Client: A tryptophan, side by side with a phenylalanine on one helix, stands out at this site on the IDEAL domain-containing protein from Bacillaceae.

The target sequence is: MSEYFIATETFEHQIDCFCPEGDHADVLKINKGDVIEVTNEHKFTMINGWYLLVKINDQYVFYMALADLEQYCIKERVLSILEINLKMNFWRFKINEALDTGDEASFLSYTNRLLESSELQIKLENYLNTEAVNHTI

The starting minibinder, 67 residues long, is: MSEEEKKRVKDESIKRLPEIATKNPDEAIEYAKELIEKYEELYLFFRVALRSLESFRRLVREEEEKQ

Predicted structure:
Amino acid sequence: MSEYFIATETFEHQIDCFCPEGDHADVLKINKGDVIEVTNEHKFTMINGWYLLVKINDQYVFYMALADLEQYCIKERVLSILEINLKMNFWRFKINEALDTGDEASFLSYTNRLLESSELQIKLENYLNTEAVNHTI
Amino acid sequence: MSEEEKKRVKDESIKRLPEIATKNPDEAIEYAKELIEKYEELYLFFRVALRSLESFRRLVREEEEKQ
Repeated sequence: MSEYFIATETFEHQIDCFCPEGDHADVLKINKGDVIEVTNEHKFTMINGWYLLVKINDQYVFYMALADLEQYCIKERVLSILEINLKMNFWRFKINEALDTGDEASFLSYTNRLLESSELQIKLENYLNTEAVNHTI
Repeated sequence: MSEEEKKRVKDESIKRLPEIATKNPDEAIEYAKELIEKYEELYLFFRVALRSLESFRRLVREEEEKQ
């Protein structure tokens, strides 16, 4: 079973090489809005720890270090379904609070933040729906 | 664990963690740590979930400081 993330910005990821010949590190550009699927495939290395097999937009398949994924989450370069849901719940709460206190500036600000999070959720849902159709064909 | 059981546990967590975190982000972080210990085969999944919860807690704290 897979977990899904969406990129919030464009950034470069260095793909680690496991080859004995050495130090071929490819650089992959991950674009804002790309969907990163984390599969159940993983492996442990003595030097770098855990790696997860990931797919980006069902095109590039490679092993990503868990430490790199965690850093991307911490820096909010990627958002999981969990974090998107958390943020949307939080923004809804802040909107209701602003309405109760008559704070128009906060209401507008948190409404915009809710819309941003909703756009990411919709993008991720569209990807999941497209993937479901492809599996039925 | 079977793949069906793993999916059920993951799906349940995706529903439960936001409910807890909405009320208290620190409590949700502690629950995620318990899940890491309880479900060894899901260690990687819950470790990433913990990072998402920590990021969310930081957001909440920053917004509270603006008040």

How do they fit together?

Consultant: That pair is the target's W91 and F90. The binder's helix 3 runs from target W50, past E70, to those rings, while its helix 1 meets target M1 and L82. All the structures and binding effects here come from computation rather than measurement.

Client: With the start as our running best, how should the K66R mutant rank against it?

Consultant: About level, in the predictions. Near the end of helix 3, lysine sits close to the target's R113, and arginine keeps that pairing of positive charges. Binder Q67 gains a hydrogen bond to target Y110, with no evident benefit. K66 stays.

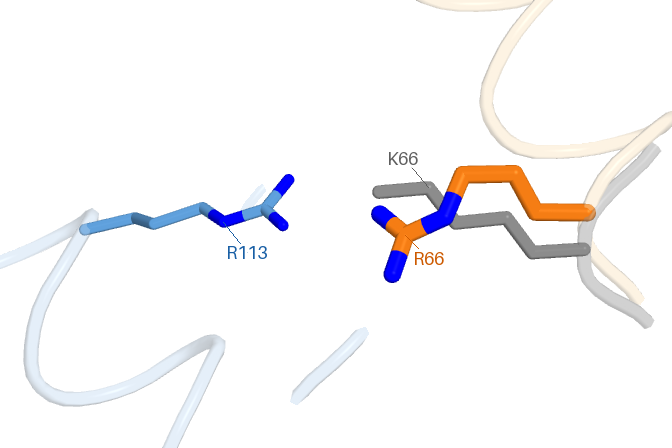
K66R beside target R113, with the old side chain gray, the new one orange and target residues blue. Throughout, dashed lines are the polar contacts of just the one model drawn; some don't hold up in repeat predictions, and the text doesn't count them.

Client: Suppose I claim E63G makes a better binder. Do you agree?

Consultant: I disagree; it is predicted to bind worse. This helix 3 glutamate rests against the target's F90 and W91, hydrogen-bonds to Y110 and forms a salt bridge with R113. Glycine keeps no lasting contact and may also loosen the helix.

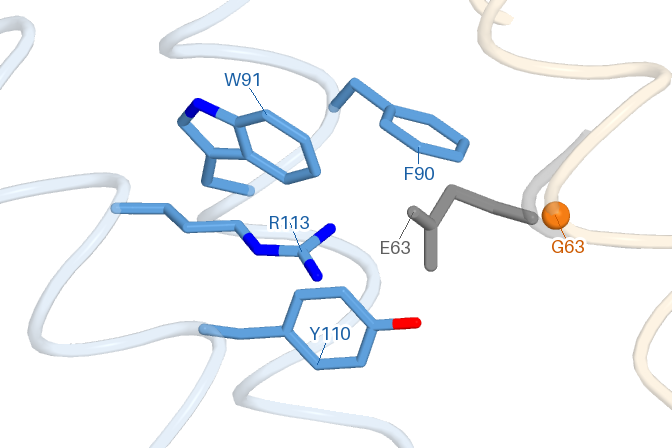
E63G with target F90, W91, Y110 and R113.

Client: What happens to binding with R58Q?

Consultant: It likely stays put. The arginine reaches from helix 3 to hydrogen-bond with the backbone of target I74. The shorter glutamine has no stable partner on the target, so that bond appears dispensable.

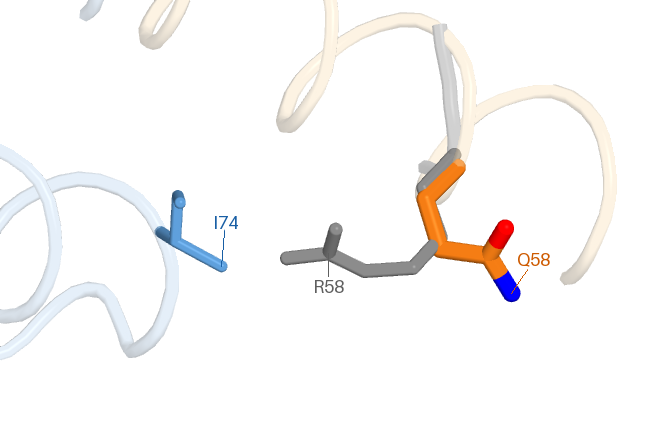
R58Q near target I74.

Client: Does L53K favor binding or disfavor it?

Consultant: It strongly disfavors it in the model. L53, on helix 3, only grazes the target's L82 and L86, yet the mutant cannot be placed reliably on the target. Such light contacts hardly explain the loss. Perhaps lysine brings charge into a greasy seam or disturbs the binder's own fold.

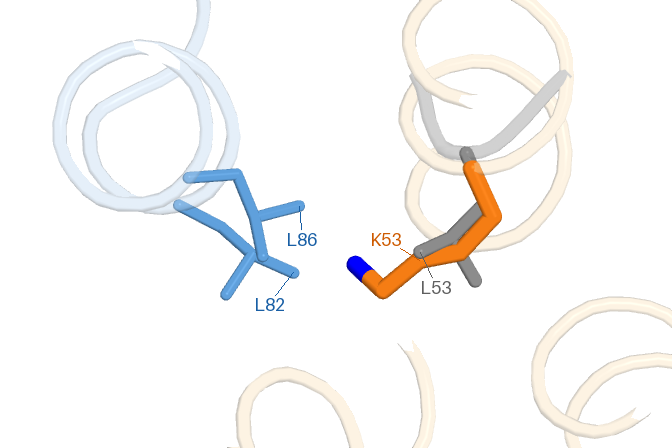
L53K with target L82 and L86.

Client: Is the R47M mutant a worse binder than the running best?

Consultant: Yes, it is expected to bind worse. R47, on helix 3, lies against the target's L66 and E70 and forms a salt bridge with the latter. Uncharged methionine merely brushes E70, so the missing charge pair is a plausible cause. Binder L44 also loses target H42 and W50, and binder K10 trades its hydrogen bond to the backbone of target M1 for a salt bridge with target E3.

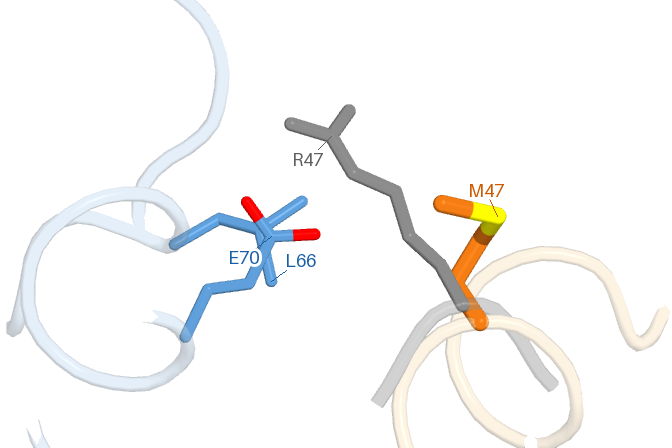
R47M beside target L66 and E70.

Client: Where does L44N rank against the running best?

Consultant: Above it in predicted binding, so this mutant becomes the running best. Early in helix 3, leucine touches the target's H42, W50 and L52. Asparagine keeps W50 and L52 and meets L66 in place of H42, while binder Y43 settles against target W50. The smaller, polar side chain may let this end of the helix seat better, though it makes no hydrogen bond to the target.

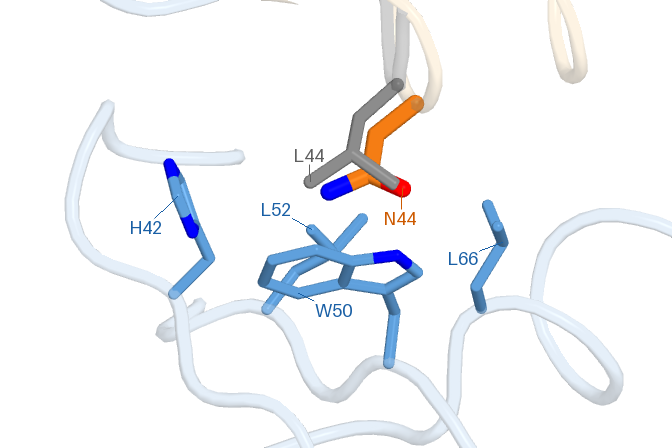
L44N among target H42, W50, L52 and L66.

Client: My next claim is that Q67V improves on the running best. Agree or disagree?

Consultant: Disagree; computed binding is about equal. The binder's last residue sits in a loop, where glutamine skims target K94. Valine holds no contact, and there seems to be little to lose here.

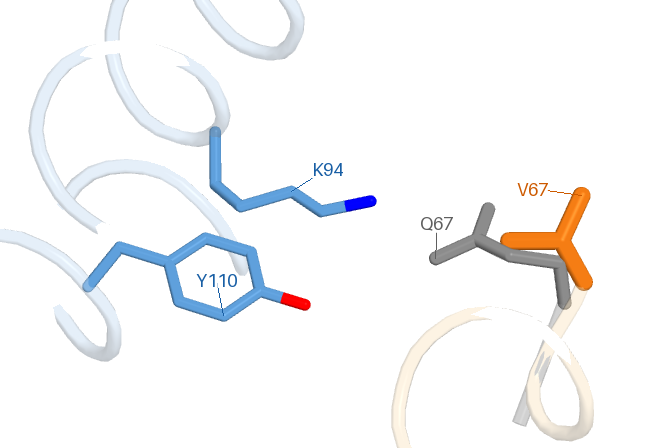
Q67V near target K94 and Y110.

Client: What does S52V do to binding?

Consultant: Predicted binding holds steady. In the running best, this helix 3 serine lightly touches the target's C73, S80, L82 and E83. Valine fits more closely against C73, L82 and E83, and binder K10 recovers the hydrogen bond to the backbone of target M1 that lapses with L44N. The closer packing brings no clear advantage, so serine stays.

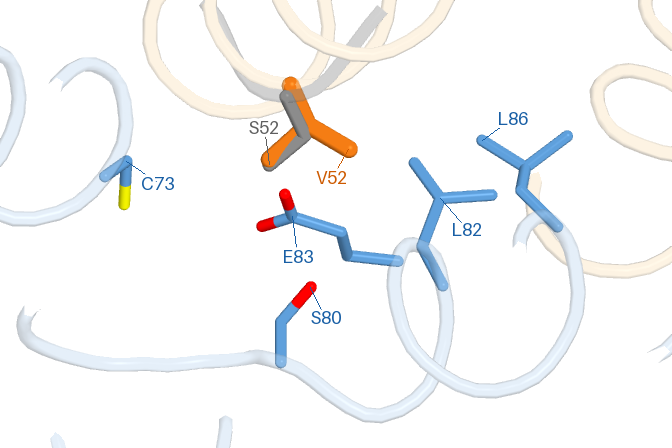
S52V with target C73, S80, L82, E83 and L86.

Client: Does S55L help binding or hinder it?

Consultant: It hinders it, by the prediction. From the middle of helix 3, serine hydrogen-bonds to the target's E76 and E83. Leucine gives up those bonds to lean on target I74, probably leaving the acidic groups without a polar partner. Binder V48 also loses target L69, and new helix 1 contacts with the target's M1, N40 and L82 do not make up the difference.

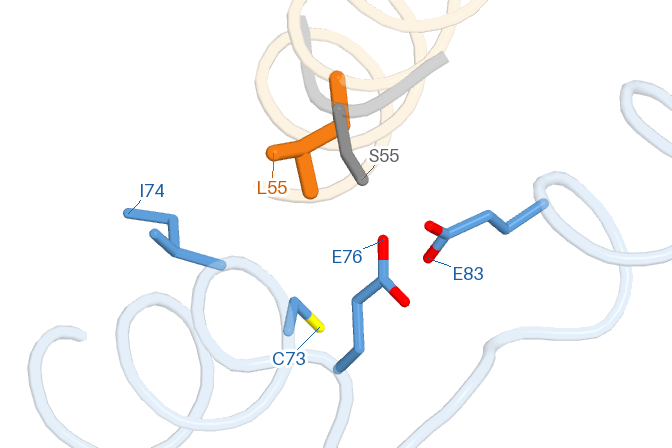
S55L among target C73, I74, E76 and E83.

Client: Is the binder worse after V48L?

Consultant: No, it is predicted to bind better, and the change joins L44N in the running best. Valine on helix 3 touches the target's F5 and L69. Leucine keeps both and extends to L66 and E70, suggesting that it fills this largely hydrophobic patch more fully. Binder K10 also regains its hydrogen bond to the backbone of target M1.

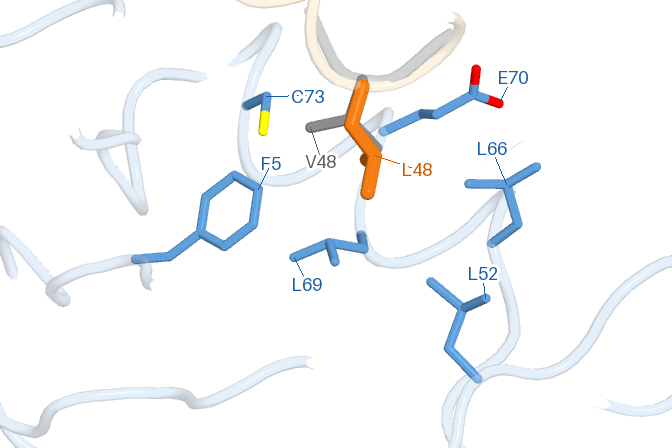
V48L with target F5, L52, L66, L69, E70 and C73.

Client: How should L59I be ranked?

Consultant: Level with the running best in modelled binding. This helix 3 leucine lies against the target's K87, F90 and W91. Isoleucine keeps K87 and W91 and exchanges F90 for E76. Either hydrophobic shape seems to serve, and leucine is retained.

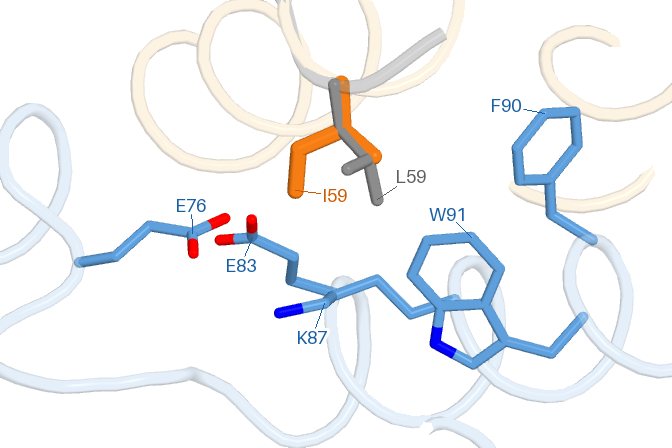
L59I beside target E76, E83, K87, F90 and W91.

Client: Would you agree that the Q67L mutant binds better than the running best?

Consultant: No, the prediction is about equal. Like valine, leucine at the binder's tip gives up a glancing touch on target K94 and finds nothing in its place. Binder K7 also slips off target M1, at no apparent cost.

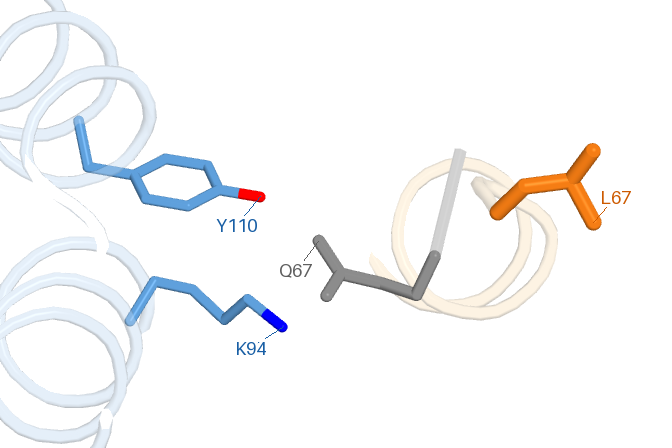
Q67L near target K94 and Y110.

Client: What happens to binding in the P18F mutant?

Consultant: It is expected to go up, and the change is carried forward with L44N and V48L. Proline in helix 1 touches only target L82. Phenylalanine spreads across the target's L82, N85, L86 and N89, and binder I14 now meets L82 too, although binder K10 stops packing against target M1. The broad ring probably covers the target's leucines better, and removing proline may also steady the helix.

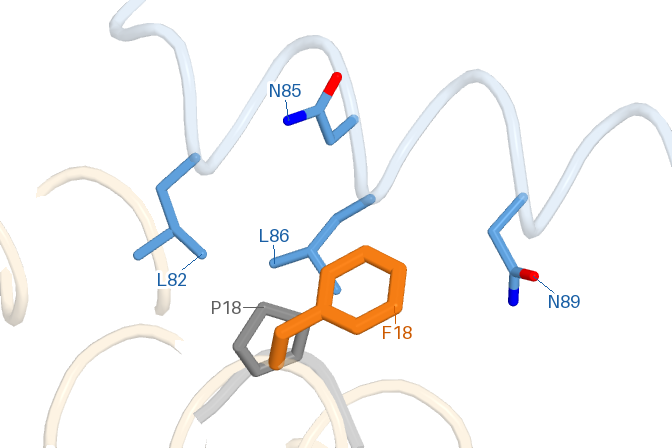
P18F with target L82, N85, L86 and N89.

Client: Is S55K favorable or unfavorable for binding?

Consultant: Neither, the model suggests. Lysine replaces serine's hydrogen bonds to the target's E76 and E83 with salt bridges, lies along C73 and E83, and hydrogen-bonds to the backbones of C73 and V78. Meanwhile, binder R47 and L48 lose their packing against target E70, and binder R58 loses its bond to target I74. Gains and losses may cancel, so serine stays.

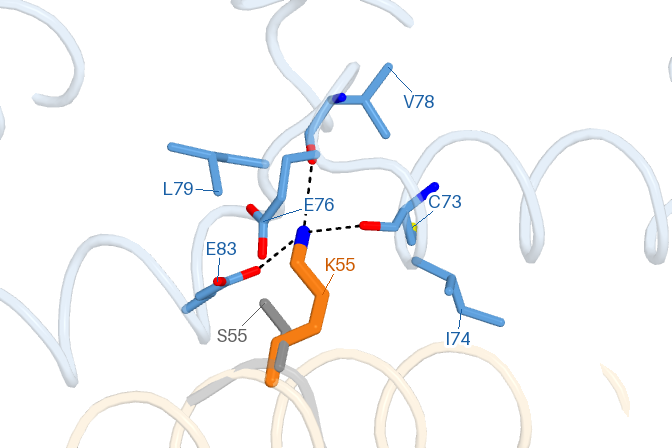
S55K among target C73, I74, E76, V78, L79 and E83.

Client: Does E63F leave us with a worse binder than the running best?

Consultant: No, it is computed to bind about the same. Glutamate's hydrogen bond to target Y110 and salt bridge to target R113 disappear, but the ring keeps the target's F90 and W91 and also rests on K94 and Y110. Binder R47 loses target L66. Set beside glycine, this suggests that extra packing can stand in for the polar bonds. E63 stays.

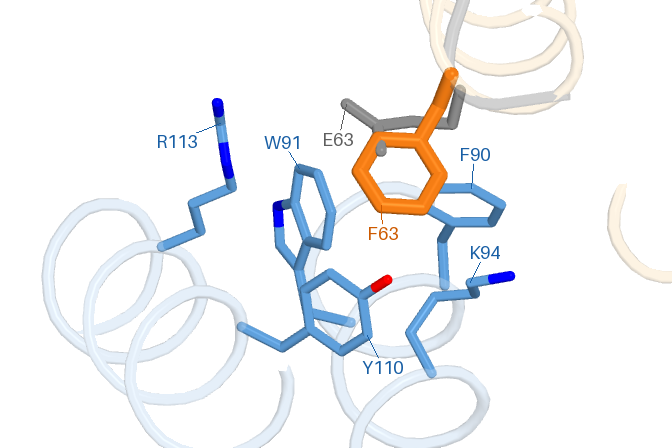
E63F with target F90, W91, K94, Y110 and R113.

Client: Where would you place S52I?

Consultant: Level with the running best, as predicted binding goes. Serine in this design hydrogen-bonds to target S80, whereas isoleucine presses against the target's L82 and E83. Binder F18, R47 and L48 lose packing against target N89, E70 and F5, respectively. As with valine, added bulk here seems tolerated but unrewarded.

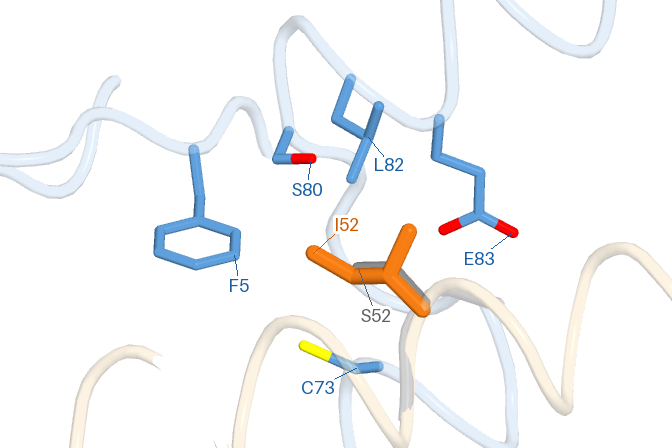
S52I beside target F5, C73, S80, L82 and E83.

Client: Say I claim L48E is a better binder than the running best. Agree?

Consultant: Disagree; it is predicted to bind far worse. Leucine nestles among the target's F5, L66, L69 and E70, and with glutamate no dependable bound arrangement emerges. The likely reason is the cost of burying a negative charge among hydrophobic side chains, next to the equally negative E70.

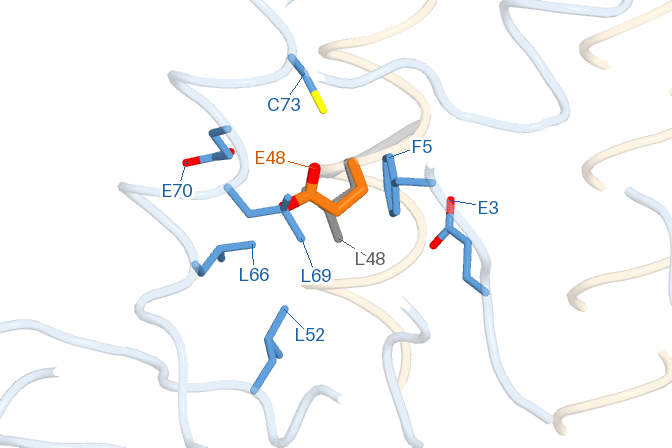
L48E laid onto the earlier design's pose, with target E3, F5, L52, L66, L69, E70 and C73.

Client: How does binding respond to A49Y?

Consultant: It likely stays where it is. Alanine on helix 3 just reaches target L82. Tyrosine lies against the target's L82 and E3 and hydrogen-bonds to that glutamate, while binder K6 and K10 gain contacts at the target's amino terminus. However, binder I14 loses target L82 and binder N44 loses target L66, which may offset the gains. Alanine stays.

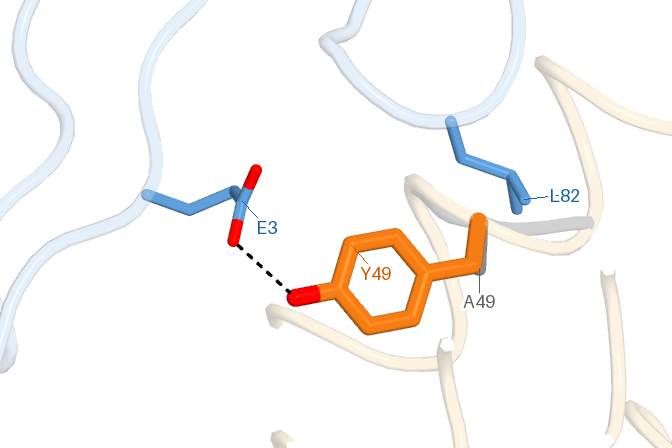
A49Y with target E3 and L82.

Client: Which design comes out best overall?

Consultant: The one carrying P18F, L44N and V48L. It is predicted to bind far better than the start, and its interface is modelled with confidence.

Its sequence is: MSEEEKKRVKDESIKRLFEIATKNPDEAIEYAKELIEKYEELYNFFRLALRSLESFRRLVREEEEKQ

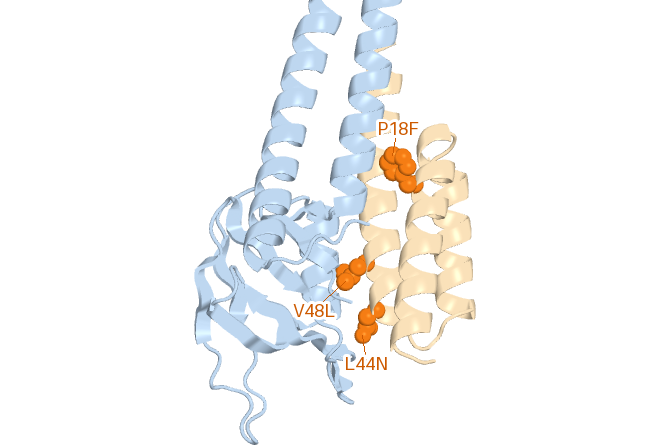
The whole final complex, with the target pale blue, the binder pale orange and the side chains that differ from the start as orange spheres.

Client: So what does this target want from a binder?

Consultant: The predictions favor hydrophobic anchors with polar partners between them. On the binder, that means leucine at 48 for the patch around target F5 and L69, phenylalanine at 18 over target L82 and L86, and asparagine rather than leucine at 44 beside target W50. Binder F56, L59 and V60 cover the region around target F90 and W91, though of these only 59 is varied.

For the target's acidic groups, they favor arginine at binder position 47, facing E70, and a hydrogen-bond donor such as serine or lysine at 55, facing E76 and E83. Binder position 63 appears to need a side chain that reaches the target's aromatic pair, with glutamate and phenylalanine doing about equally well. The changes at binder positions 49, 52, 58, 59, 66 and 67 make little predicted difference, even when they add contacts.

Above all, the predictions argue against charge in place of the binder's leucines, as with glutamate at 48 or lysine at 53. They also disfavor methionine at 47, leucine at 55 and glycine at 63.